# An antibody against a putative acyl carrier protein, swap by swap

The surface under our antibody was a largely helical patch on a bacterial putative acyl carrier protein, where hydrophobic side chains lay among glutamates, arginines and a glutamine.

Here was the target: MELHERLEALFREVFDDERLVLTDETTARDISKWDSLAHINLMFSLEQAFGVRFKGNELADMKNIGELKAFLQAQQLR

And here was the starting Fv, with its heavy and light variable domains: VH: QVQLVQSGAEVKKPGSSVKVSCKASGGSFNINLHHWVRQAPGQGLEWIGRIFPLFGETNYNQKFKGRATITADKSTSTAYMELSSLRSEDTAVYYCARDGEGYGKAAEYWGQGTLVTVSS VL: QIQLTQSPSSLSASVGDRVTITCSASSSVGFFYWYQQKPGKAPKAWIYYTDNLQSGVPSRFSGSGSGTDYTLTISSLQPEDFATYYCQQENGYSSTFGGGTKVEIK

Predicted starting complex, target first:
Amino acid sequence: MELHERLEALFREVFDDERLVLTDETTARDISKWDSLAHINLMFSLEQAFGVRFKGNELADMKNIGELKAFLQAQQLR
Amino acid sequence: QVQLVQSGAEVKKPGSSVKVSCKASGGSFNINLHHWVRQAPGQGLEWIGRIFPLFGETNYNQKFKGRATITADKSTSTAYMELSSLRSEDTAVYYCARDGEGYGKAAEYWGQGTLVTVSS
Amino acid sequence: QIQLTQSPSSLSASVGDRVTITCSASSSVGFFYWYQQKPGKAPKAWIYYTDNLQSGVPSRFSGSGSGTDYTLTISSLQPEDFATYYCQQENGYSSTFGGGTKVEIK
């Protein structure tokens, strides 16, 4: 399963929205259920799914899904 | 809240296979790591492997690679561990466990254990 | 695969004693955990990420360590602390447990 497909599946589960569609330009504002609790749950789910750790506000500081994908890809190359 | 309920005890002959189930309730199954751990009588804990159910991705202790198969059924929130080519030294209590939520958390939730006895 | 050597394998101590359990890894580990197990029961998560106590764990327990050397300490042993303690490491792809330390109270 490719990275984009994995992210889309994970977001659908975390936000309980089977119709949710991600593009590289998708932002937190595009996802109405993305509140503080959902943000924390998403962060932990990403960490478990991809074996990464977010420092401080790293996830919140990403502008869109494209930046998240770049971050995840960079972690796998290190 | 989160509960893991395992299938019942089994008695097996050498050379056969066993498949233990672990039904999860009260929490998110698909997005949390599920582990299988065994403990032979009077012995320590031994990690068998894990699965991330949403993706079906597994990692195994090298000792069990080729004999252990871990799967998950998302529709029933049930994890499975199958161990083939059983030997007497495979006699153990087999536990399923789920990590606590978040990266770096320990296995917080444990099933009751399933005794598998392998004897001729 | 990373091996964990737990020491001692067993110990006997009096109520109120300070107890120290060590766990040495064959190489650097990613994440490090401690579990408590009582006879006939499943293990309980006790300390995660080296030094964070699980909810409900008494403050007399502490963890420390880095690299290859890790320690669980009980500052003042209580009768309910009679159990076997296991260390565990995780490196992102696999995990191992230490051999266990059985703590008996005199």
């Amino acid at each position: 399963m490719e990275l984009h497909e994995r992210l889309e599946a994970l977001f659908r589960e975390v936000f309980d929205d089977e119709r949710l569609v991600l593009t590289d330009e998708t932002t937190a504002r595009d996802i109405s259920k993305w509140d503080s609790l959902a943000h924390i749950n998403l962060m932990f789910s990403l960490e478990q799914a991809f074996g990464v750790r977010f420092k401080g506000n790293e996830l919140a500081d990403m502008k869109n899904i494209g930046e998240l994908k770049a971050f995840l890809q960079a972690q796998q190359l290190r | 809240q989160v509960q893991l309920v395992q299938s019942g005890a089994e008695v097996k002959k050498p050379g056969s296979s066993v498949k233990v189930s672990c039904k999860a309730s009260g929490g998110s199954f698909n997005i949390n790591l599920h582990h299988w751990v065994r403990q032979a009588p009077g012995q320590g804990l031994e990690w068998i492997g894990r699965i991330f159910p949403l993706f079906g991705e597994t990692n195994y202790n090298q000792k069990f690679k080729g004999r252990a198969t871990i799967t998950a059924d998302k529709s029933t929130s049930t994890a499975y561990m199958e161990l083939s080519s059983l030997r007497s030294e495979d006699t153990a209590v087999y536990y399923c466990a789920r990590d606590g939520e978040g990266y770096g958390k320990a296995a917080e939730y444990w099933g009751q254990g399933t005794l598998v006895t392998v004897s001729s | 695969q990373i091996q964990l050597t737990q020491s001692p394998s067993s110990l006997s101590a009096s109520v109120g004693d300070r107890v120290t359990i060590t766990c040495s890894a064959s190489s650097s580990v990613g994440f490090f955990y401690w579990y408590q197990q009582k006879p006939g029961k499943a293990p309980k998560a006790w300390i995660y990420y080296t030094d964070n106590l699980q909810s409900g764990v008494p403050s007399r327990f502490s963890g420390s360590g880095s690299g290859t050397d890790y320690t669980l300490t009980i500052s003042s042993l209580q009768p309910e602390d009679f159990a076997t303690y296991y260390c565990q490491q995780e490196n992102g792809y696999s995990s191992t447990f230490g051999g266990g330390t059985k703590v008996e109270i005199k």

Numbering ran sequentially along each chain, and every antibody residue here is labelled heavy or light. The structures and binding effects, however believable, were all computed, and none was measured.

## 1. Heavy Phe55→Glu

We begin in CDR-H2, where heavy Phe55 rested against target Met1 and Arg6. Glutamate in its place was strongly disfavored by the calculation. No reliable pose emerged, so there were no new contacts to inspect. Probably a charged group could not replace the ring's hydrophobic packing, even near an arginine.

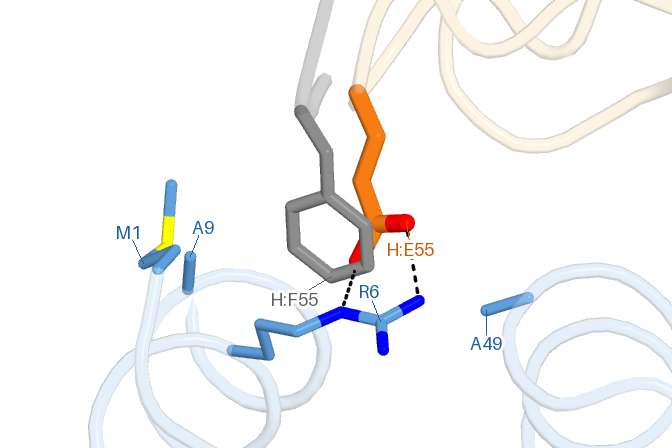
Heavy Phe55→Glu, with the old side chain gray, the new one orange, and target Met1, Arg6, Ala9 and Ala49 blue. These views use one predicted model apiece and draw its polar contacts as dashes; only those that persist from model to model count as bonds in the text.

## 2. Heavy Lys105→Arg

Heavy Lys105, in CDR-H3, had no consistent partner on the target. With arginine there, the model judged binding more likely, and this candidate became the current lead.

The arginine lay against target Phe44 and Gln48 and formed a salt bridge with Glu47, though it also approached the like charge of Arg53. Light Glu90 gained a salt bridge to target Arg53, while heavy Tyr103 and light Tyr49 lost packing in that area. The new charge pairs plausibly outweighed those costs.

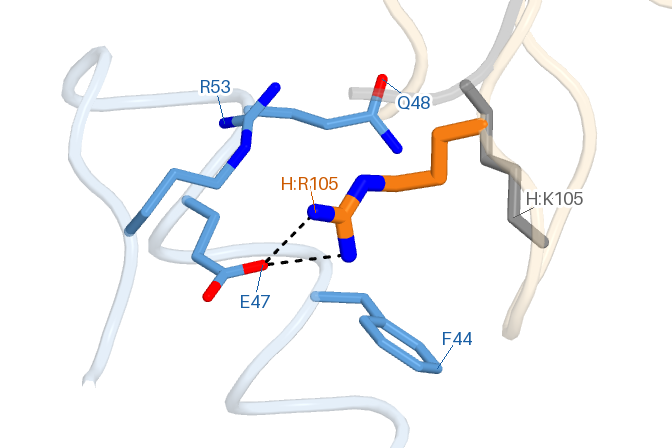
Heavy Lys105→Arg with target Phe44, Glu47, Gln48 and Arg53.

## 3. Light Gly92→Ser

Over in CDR-L3, light Gly92 only grazed target Gly51. Serine made the design far less likely to bind, by the model. It found no lasting contact, and the pose moved: heavy Leu33 lost its backbone hydrogen bond to target Gln48, although CDR-H3 gained others. The loop may have needed glycine's small size or backbone freedom.

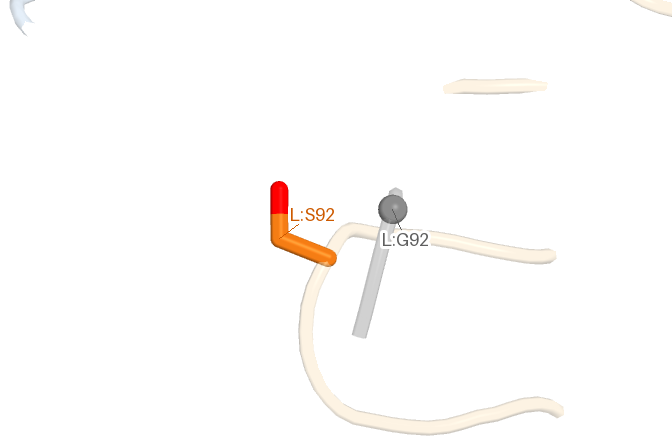
Light Gly92→Ser, with the old binder laid onto the new pose and no target residue near enough to draw.

## 4. Light Gly92→Asp

The same glycine, at the fringe of target Gly51, was next swapped for aspartate. The calculation disfavored this heavily too. Aspartate made no stable contact, and packing on target Ala9, Phe44 and Arg53 was lost or rearranged. Two different side chains had now fared alike, suggesting that the trouble lay in giving up glycine.

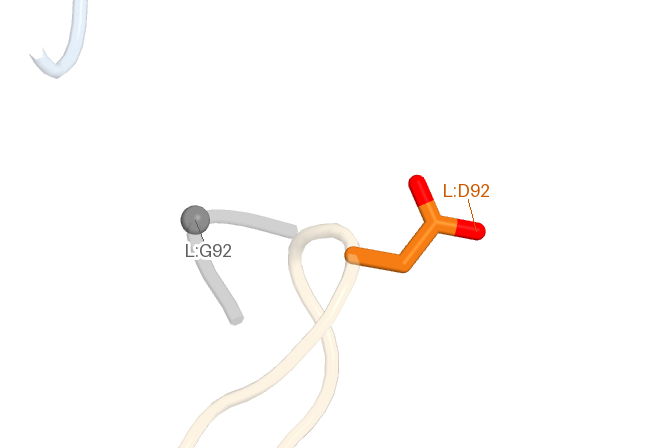
Light Gly92→Asp, with the old binder overlaid on the new pose and no target residue in drawing range.

## 5. Heavy Asn30→Glu

In CDR-H1, heavy Asn30 leaned on target Glu13 and hydrogen-bonded to it. By the model, the glutamate candidate was much less likely to bind, and it could not be placed with confidence. Consider the chemistry: a hydrogen-bond donor beside an acid had become another acid, so repulsion was a reasonable suspect.

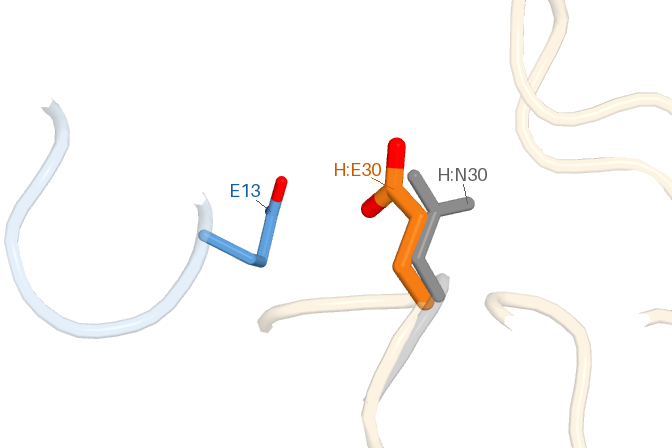
Heavy Asn30→Glu beside target Glu13.

## 6. Heavy Leu33→Thr

Further along that loop, heavy Leu33 packed against target Gln48 and bonded to it through the backbone. Threonine was neither favored nor disfavored by the calculation, so leucine stayed. The new residue hydrogen-bonded to Gln48, perhaps offsetting the packing lost there and at target Leu10 and Met1.

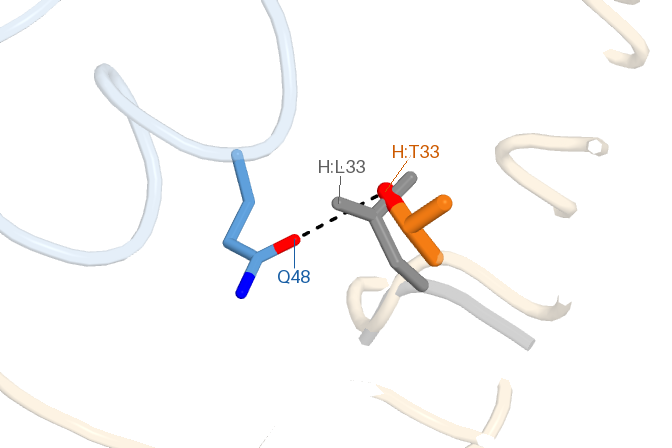
Heavy Leu33→Thr beside target Gln48.

## 7. Heavy Asn30→His + Leu33→Ala + Tyr103→Phe

Before these swaps, heavy Asn30 held target Glu13, heavy Leu33 held Gln48, and heavy Tyr103, in CDR-H3, brushed Phe44. The combination was disfavored by the calculation.

In a shifted pose, histidine kept the hydrogen bond to target Glu13, and phenylalanine settled against Glu47, Gly51, Val52 and Arg53. Alanine, however, scarcely reached Gln48. That loss may have mattered, but we cannot assign blame among simultaneous swaps.

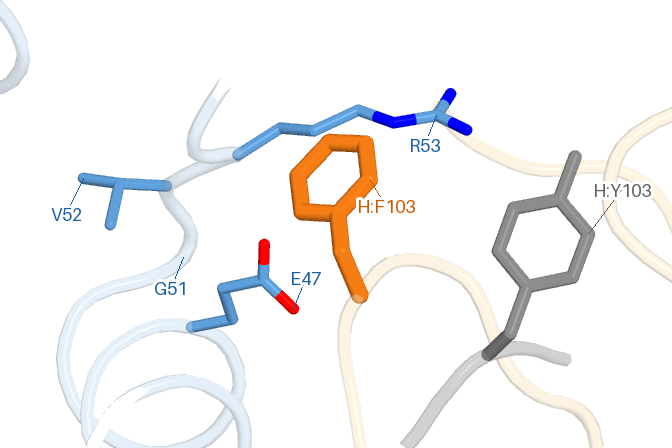
Heavy Tyr103→Phe with target Glu47, Gly51, Val52 and Arg53, the old binder laid onto the new pose.

## 8. Heavy Asp99→Phe + Gly102→Ser + Gly104→Asp

Within CDR-H3, heavy Asp99 just reached target Gln48, heavy Gly102 skimmed Phe44, and heavy Gly104 had no regular contact. The calculation favored the trio of swaps, which passed into the current lead.

Serine packed against target Phe44, phenylalanine touched it lightly, and aspartate found no partner. Elsewhere, heavy Asn32 gained a hydrogen bond to target Gln48 and light Tyr93 one to the backbone of Phe50, while heavy Phe55 and Arg105 lost some packing. The benefit may have come indirectly, through loop shape, and this candidate alone singled out no swap.

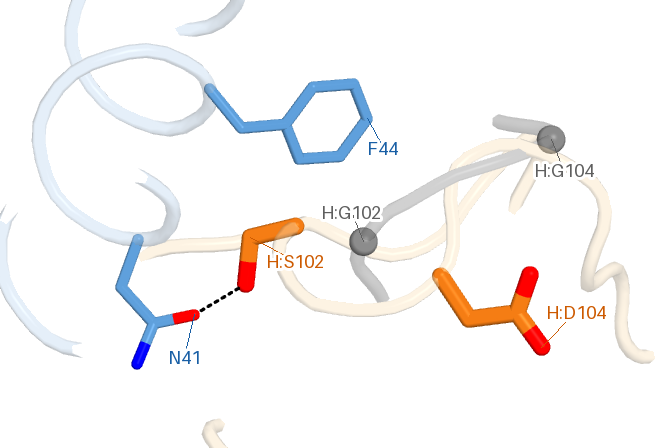
Heavy Gly102→Ser + Gly104→Asp with target Asn41 and Phe44.

## 9. Heavy Asn30→Phe + heavy Ser102→Gly + light Gly92→Asp

Here heavy Asn30 was bonded to target Glu13, heavy Ser102 lay on Phe44, and light Gly92 grazed Gly51 and Arg53. Changing all three left the design less likely to bind, by the model.

Phenylalanine still touched target Glu13 but could not hydrogen-bond, and neither of the other new residues held a contact. Light Asp92 was a natural suspect, given its earlier showing alone, though the effects were not separated here.

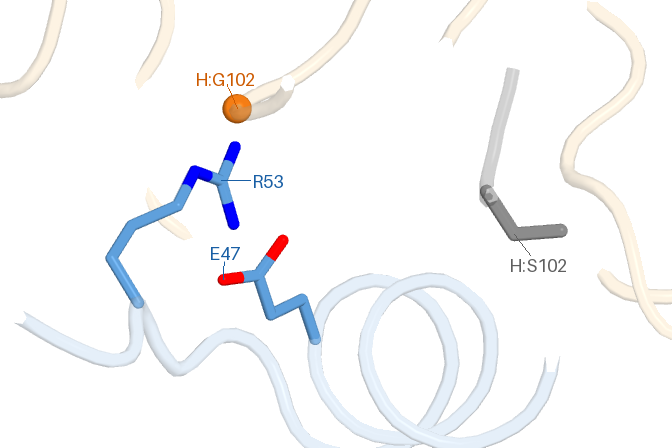
Heavy Ser102→Gly with target Glu47 and Arg53, the old binder overlaid on the new pose.

## 10. Heavy Arg105→Lys

In the current lead, heavy Arg105 no longer touched the target consistently. The calculation was indifferent to restoring lysine, and arginine was retained. Lysine had no partner either. Arginine's earlier advantage apparently depended on the surrounding loop, which had since changed.

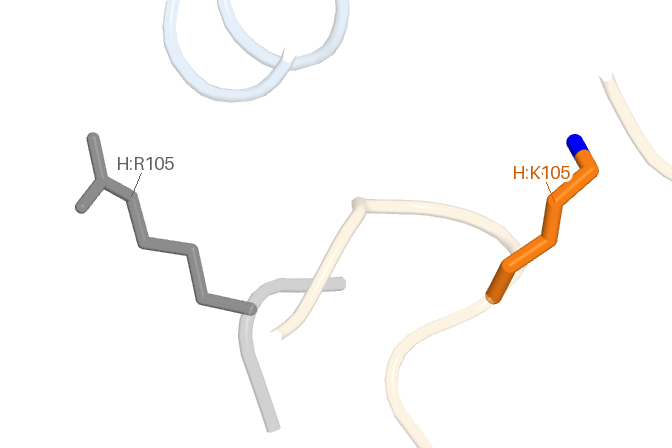
Heavy Arg105→Lys, with the old binder laid onto the new pose and no target residue close enough to show.

## 11. Heavy Phe52→Val

Back in CDR-H2, the ring of heavy Phe52 covered target Leu10, Gln48 and Ala49. With valine, modelled binding became far less likely. The smaller side chain hardly reached Ala49, and heavy Asn32 and Leu33 both lost their hydrogen bonds to target Gln48. The ring probably filled this space and positioned the neighboring loop as well.

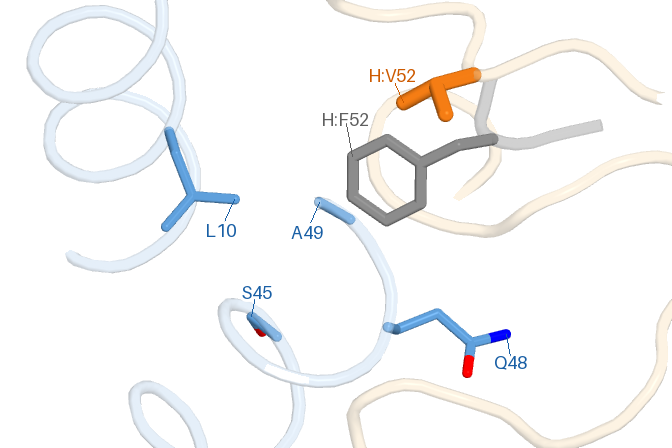
Heavy Phe52→Val with target Leu10, Ser45, Gln48 and Ala49.

## 12. Light Phe31→His

Light Phe31, in CDR-L1, lay against target Arg53. The histidine candidate was about as likely to bind, by the model, and was not carried forward. Histidine preserved the packing and added a hydrogen bond to Arg53. Either flat ring seemed to serve, perhaps because the new bond merely replaced one with water.

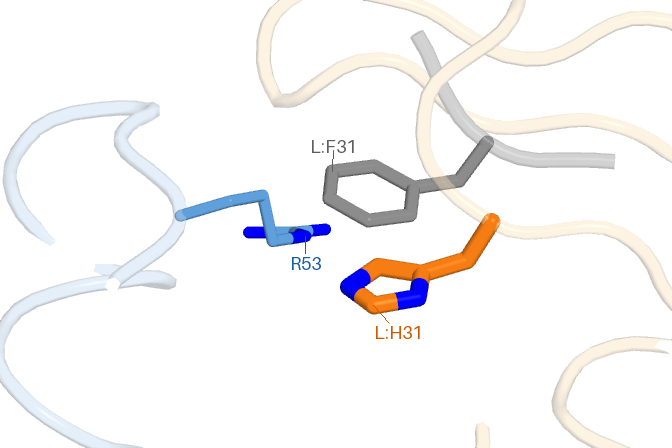
Light Phe31→His beside target Arg53.

## 13. Heavy Leu54→Arg + Glu57→Asp + Phe99→Trp

In CDR-H2, heavy Leu54 sat on target Leu10 and Glu13, and heavy Glu57 paired with Arg6; in CDR-H3, heavy Phe99 brushed Phe44. The calculation disfavored this set of swaps.

Yet look at what formed. Arginine made salt bridges to target Glu13 and Glu18 and a hydrogen bond to the Ala9 backbone, aspartate kept the Arg6 bridge, and tryptophan grazed Gln48. Losing leucine's hydrophobic contact with target Leu10 was one possible cost, but the contacts gave no clear explanation.

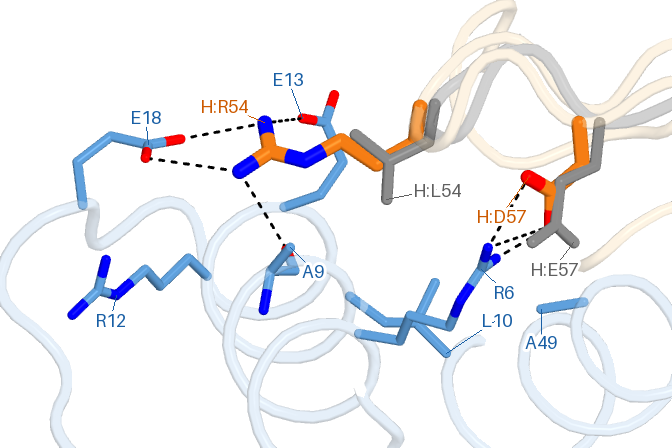
Heavy Leu54→Arg + Glu57→Asp among target residues including Arg6, Ala9, Leu10, Glu13 and Glu18.

## 14. Light Tyr93→Leu

Light Tyr93, in CDR-L3, hydrogen-bonded to the backbone of target Phe50 and rested on Gly51. Leucine left the calculated prospects essentially unchanged, so tyrosine remained. Both contacts disappeared, while heavy Ile31 picked up packing on target Ser45. The tyrosine's contacts were presumably dispensable.

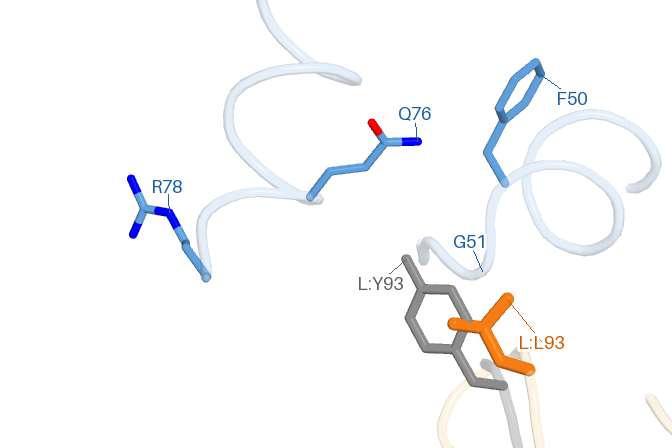
Light Tyr93→Leu with target Phe50, Gly51, Gln76 and Arg78.

## 15. Heavy Phe55→Leu

Heavy Phe55 was at this point packed against target Arg6. The model had no real preference between it and leucine, and the current lead stood. Leucine kept that packing, while some CDR-H1 contacts were exchanged. Set beside the glutamate candidate, this suggested that the position needed hydrophobic character more than a ring.

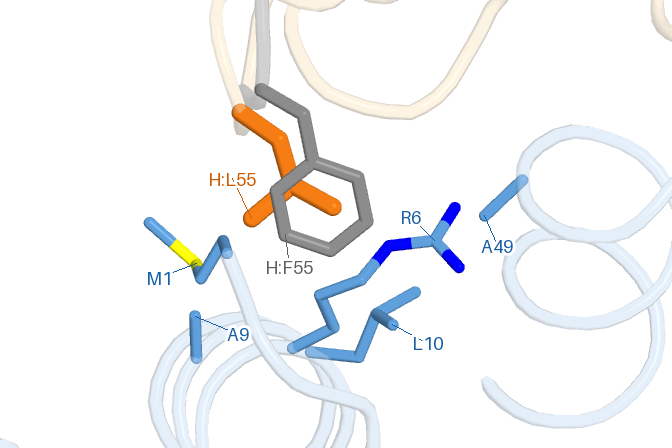
Heavy Phe55→Leu with target Met1, Arg6, Ala9, Leu10 and Ala49.

## 16. Heavy Ser102→Gly

Heavy Ser102, which lay against target Phe44, now reverted to glycine on its own. This candidate was favored by the calculation and became the current lead.

Glycine held no steady contact and nothing was gained elsewhere, so the contacts did not explain the result. The loop may simply have sat more comfortably with glycine. In hindsight, serine had probably been a passenger in candidate 8, and its removal was probably not the problem in candidate 9.

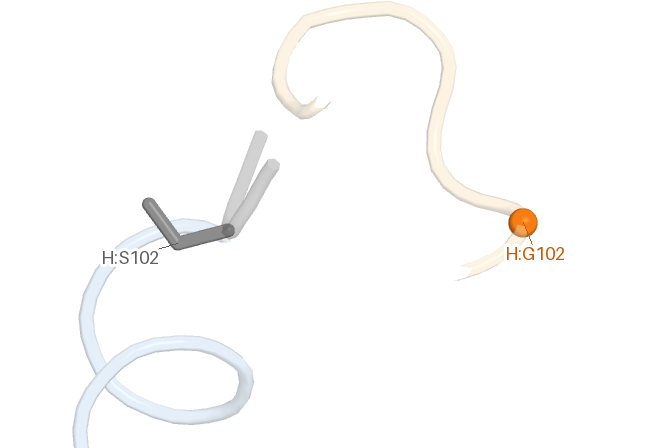
Heavy Ser102→Gly, with the old binder overlaid on the new pose and no target residue near enough to draw.

## 17. Heavy Phe52→Gln

Heavy Phe52 still spanned target Leu10, Gln48 and Ala49. Swapping it for glutamine was strongly disfavored by the calculation. Only its Ala49 packing survived, and heavy Leu33 again lost its backbone bond to target Gln48. It appeared that neither a small hydrophobe nor a flexible polar side chain could stand in for the broad ring.

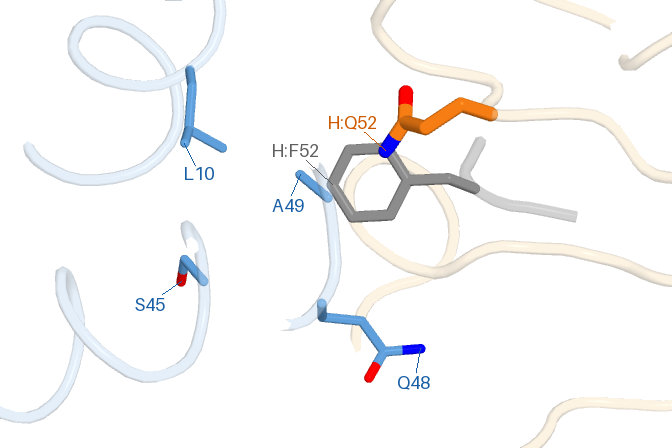
Heavy Phe52→Gln with target Leu10, Ser45, Gln48 and Ala49.

## The resulting design and the target's preferences

The best design overall was candidate 16, far more likely to bind than the start, by the model. It carried heavy Asp99→Phe + Gly104→Asp + Lys105→Arg, and its interface was predicted with confidence.

Its sequence was: VH: QVQLVQSGAEVKKPGSSVKVSCKASGGSFNINLHHWVRQAPGQGLEWIGRIFPLFGETNYNQKFKGRATITADKSTSTAYMELSSLRSEDTAVYYCARFGEGYDRAAEYWGQGTLVTVSS VL: QIQLTQSPSSLSASVGDRVTITCSASSSVGFFYWYQQKPGKAPKAWIYYTDNLQSGVPSRFSGSGSGTDYTLTISSLQPEDFATYYCQQENGYSSTFGGGTKVEIK

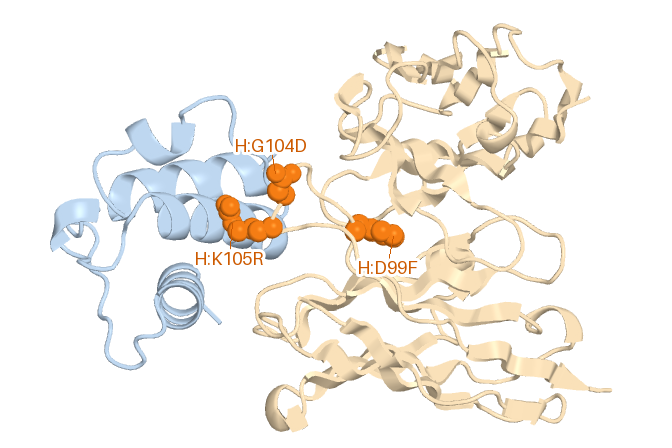
The whole final complex, with the target pale blue, the binder pale orange, and side chains that differ from the start as orange spheres.

So what should we take away? At the center, the predictions favored a large aromatic at heavy 52, over target Leu10, Gln48 and Ala49, and a hydrophobic side chain at heavy 55, where phenylalanine or leucine served. Heavy Ile31 and Leu54 extended that packing. Heavy Asn32 and the backbone of heavy Leu33 hydrogen-bonded to target Gln48, while target Glu13 seemed best met by a neutral donor such as heavy Asn30.

Around that center, the favored design matched the target's arginines with acids: heavy Glu57 for Arg6, and heavy Glu101 and light Glu90 for Arg53, which also took a flat ring at light 31. Heavy Tyr103 covered target Phe44. The retained swaps all lay in CDR-H3 and ended without firm contacts of their own, so they probably worked through loop shape, with glycine preferred over serine at heavy 102.

The predictions argued against an acid at heavy 30 or 55, a small or polar residue at heavy 52, and serine or aspartate in place of light Gly92. They favored preserving the hydrophobic center and its hydrogen bonds, and gave no assured reward for simply adding contacts.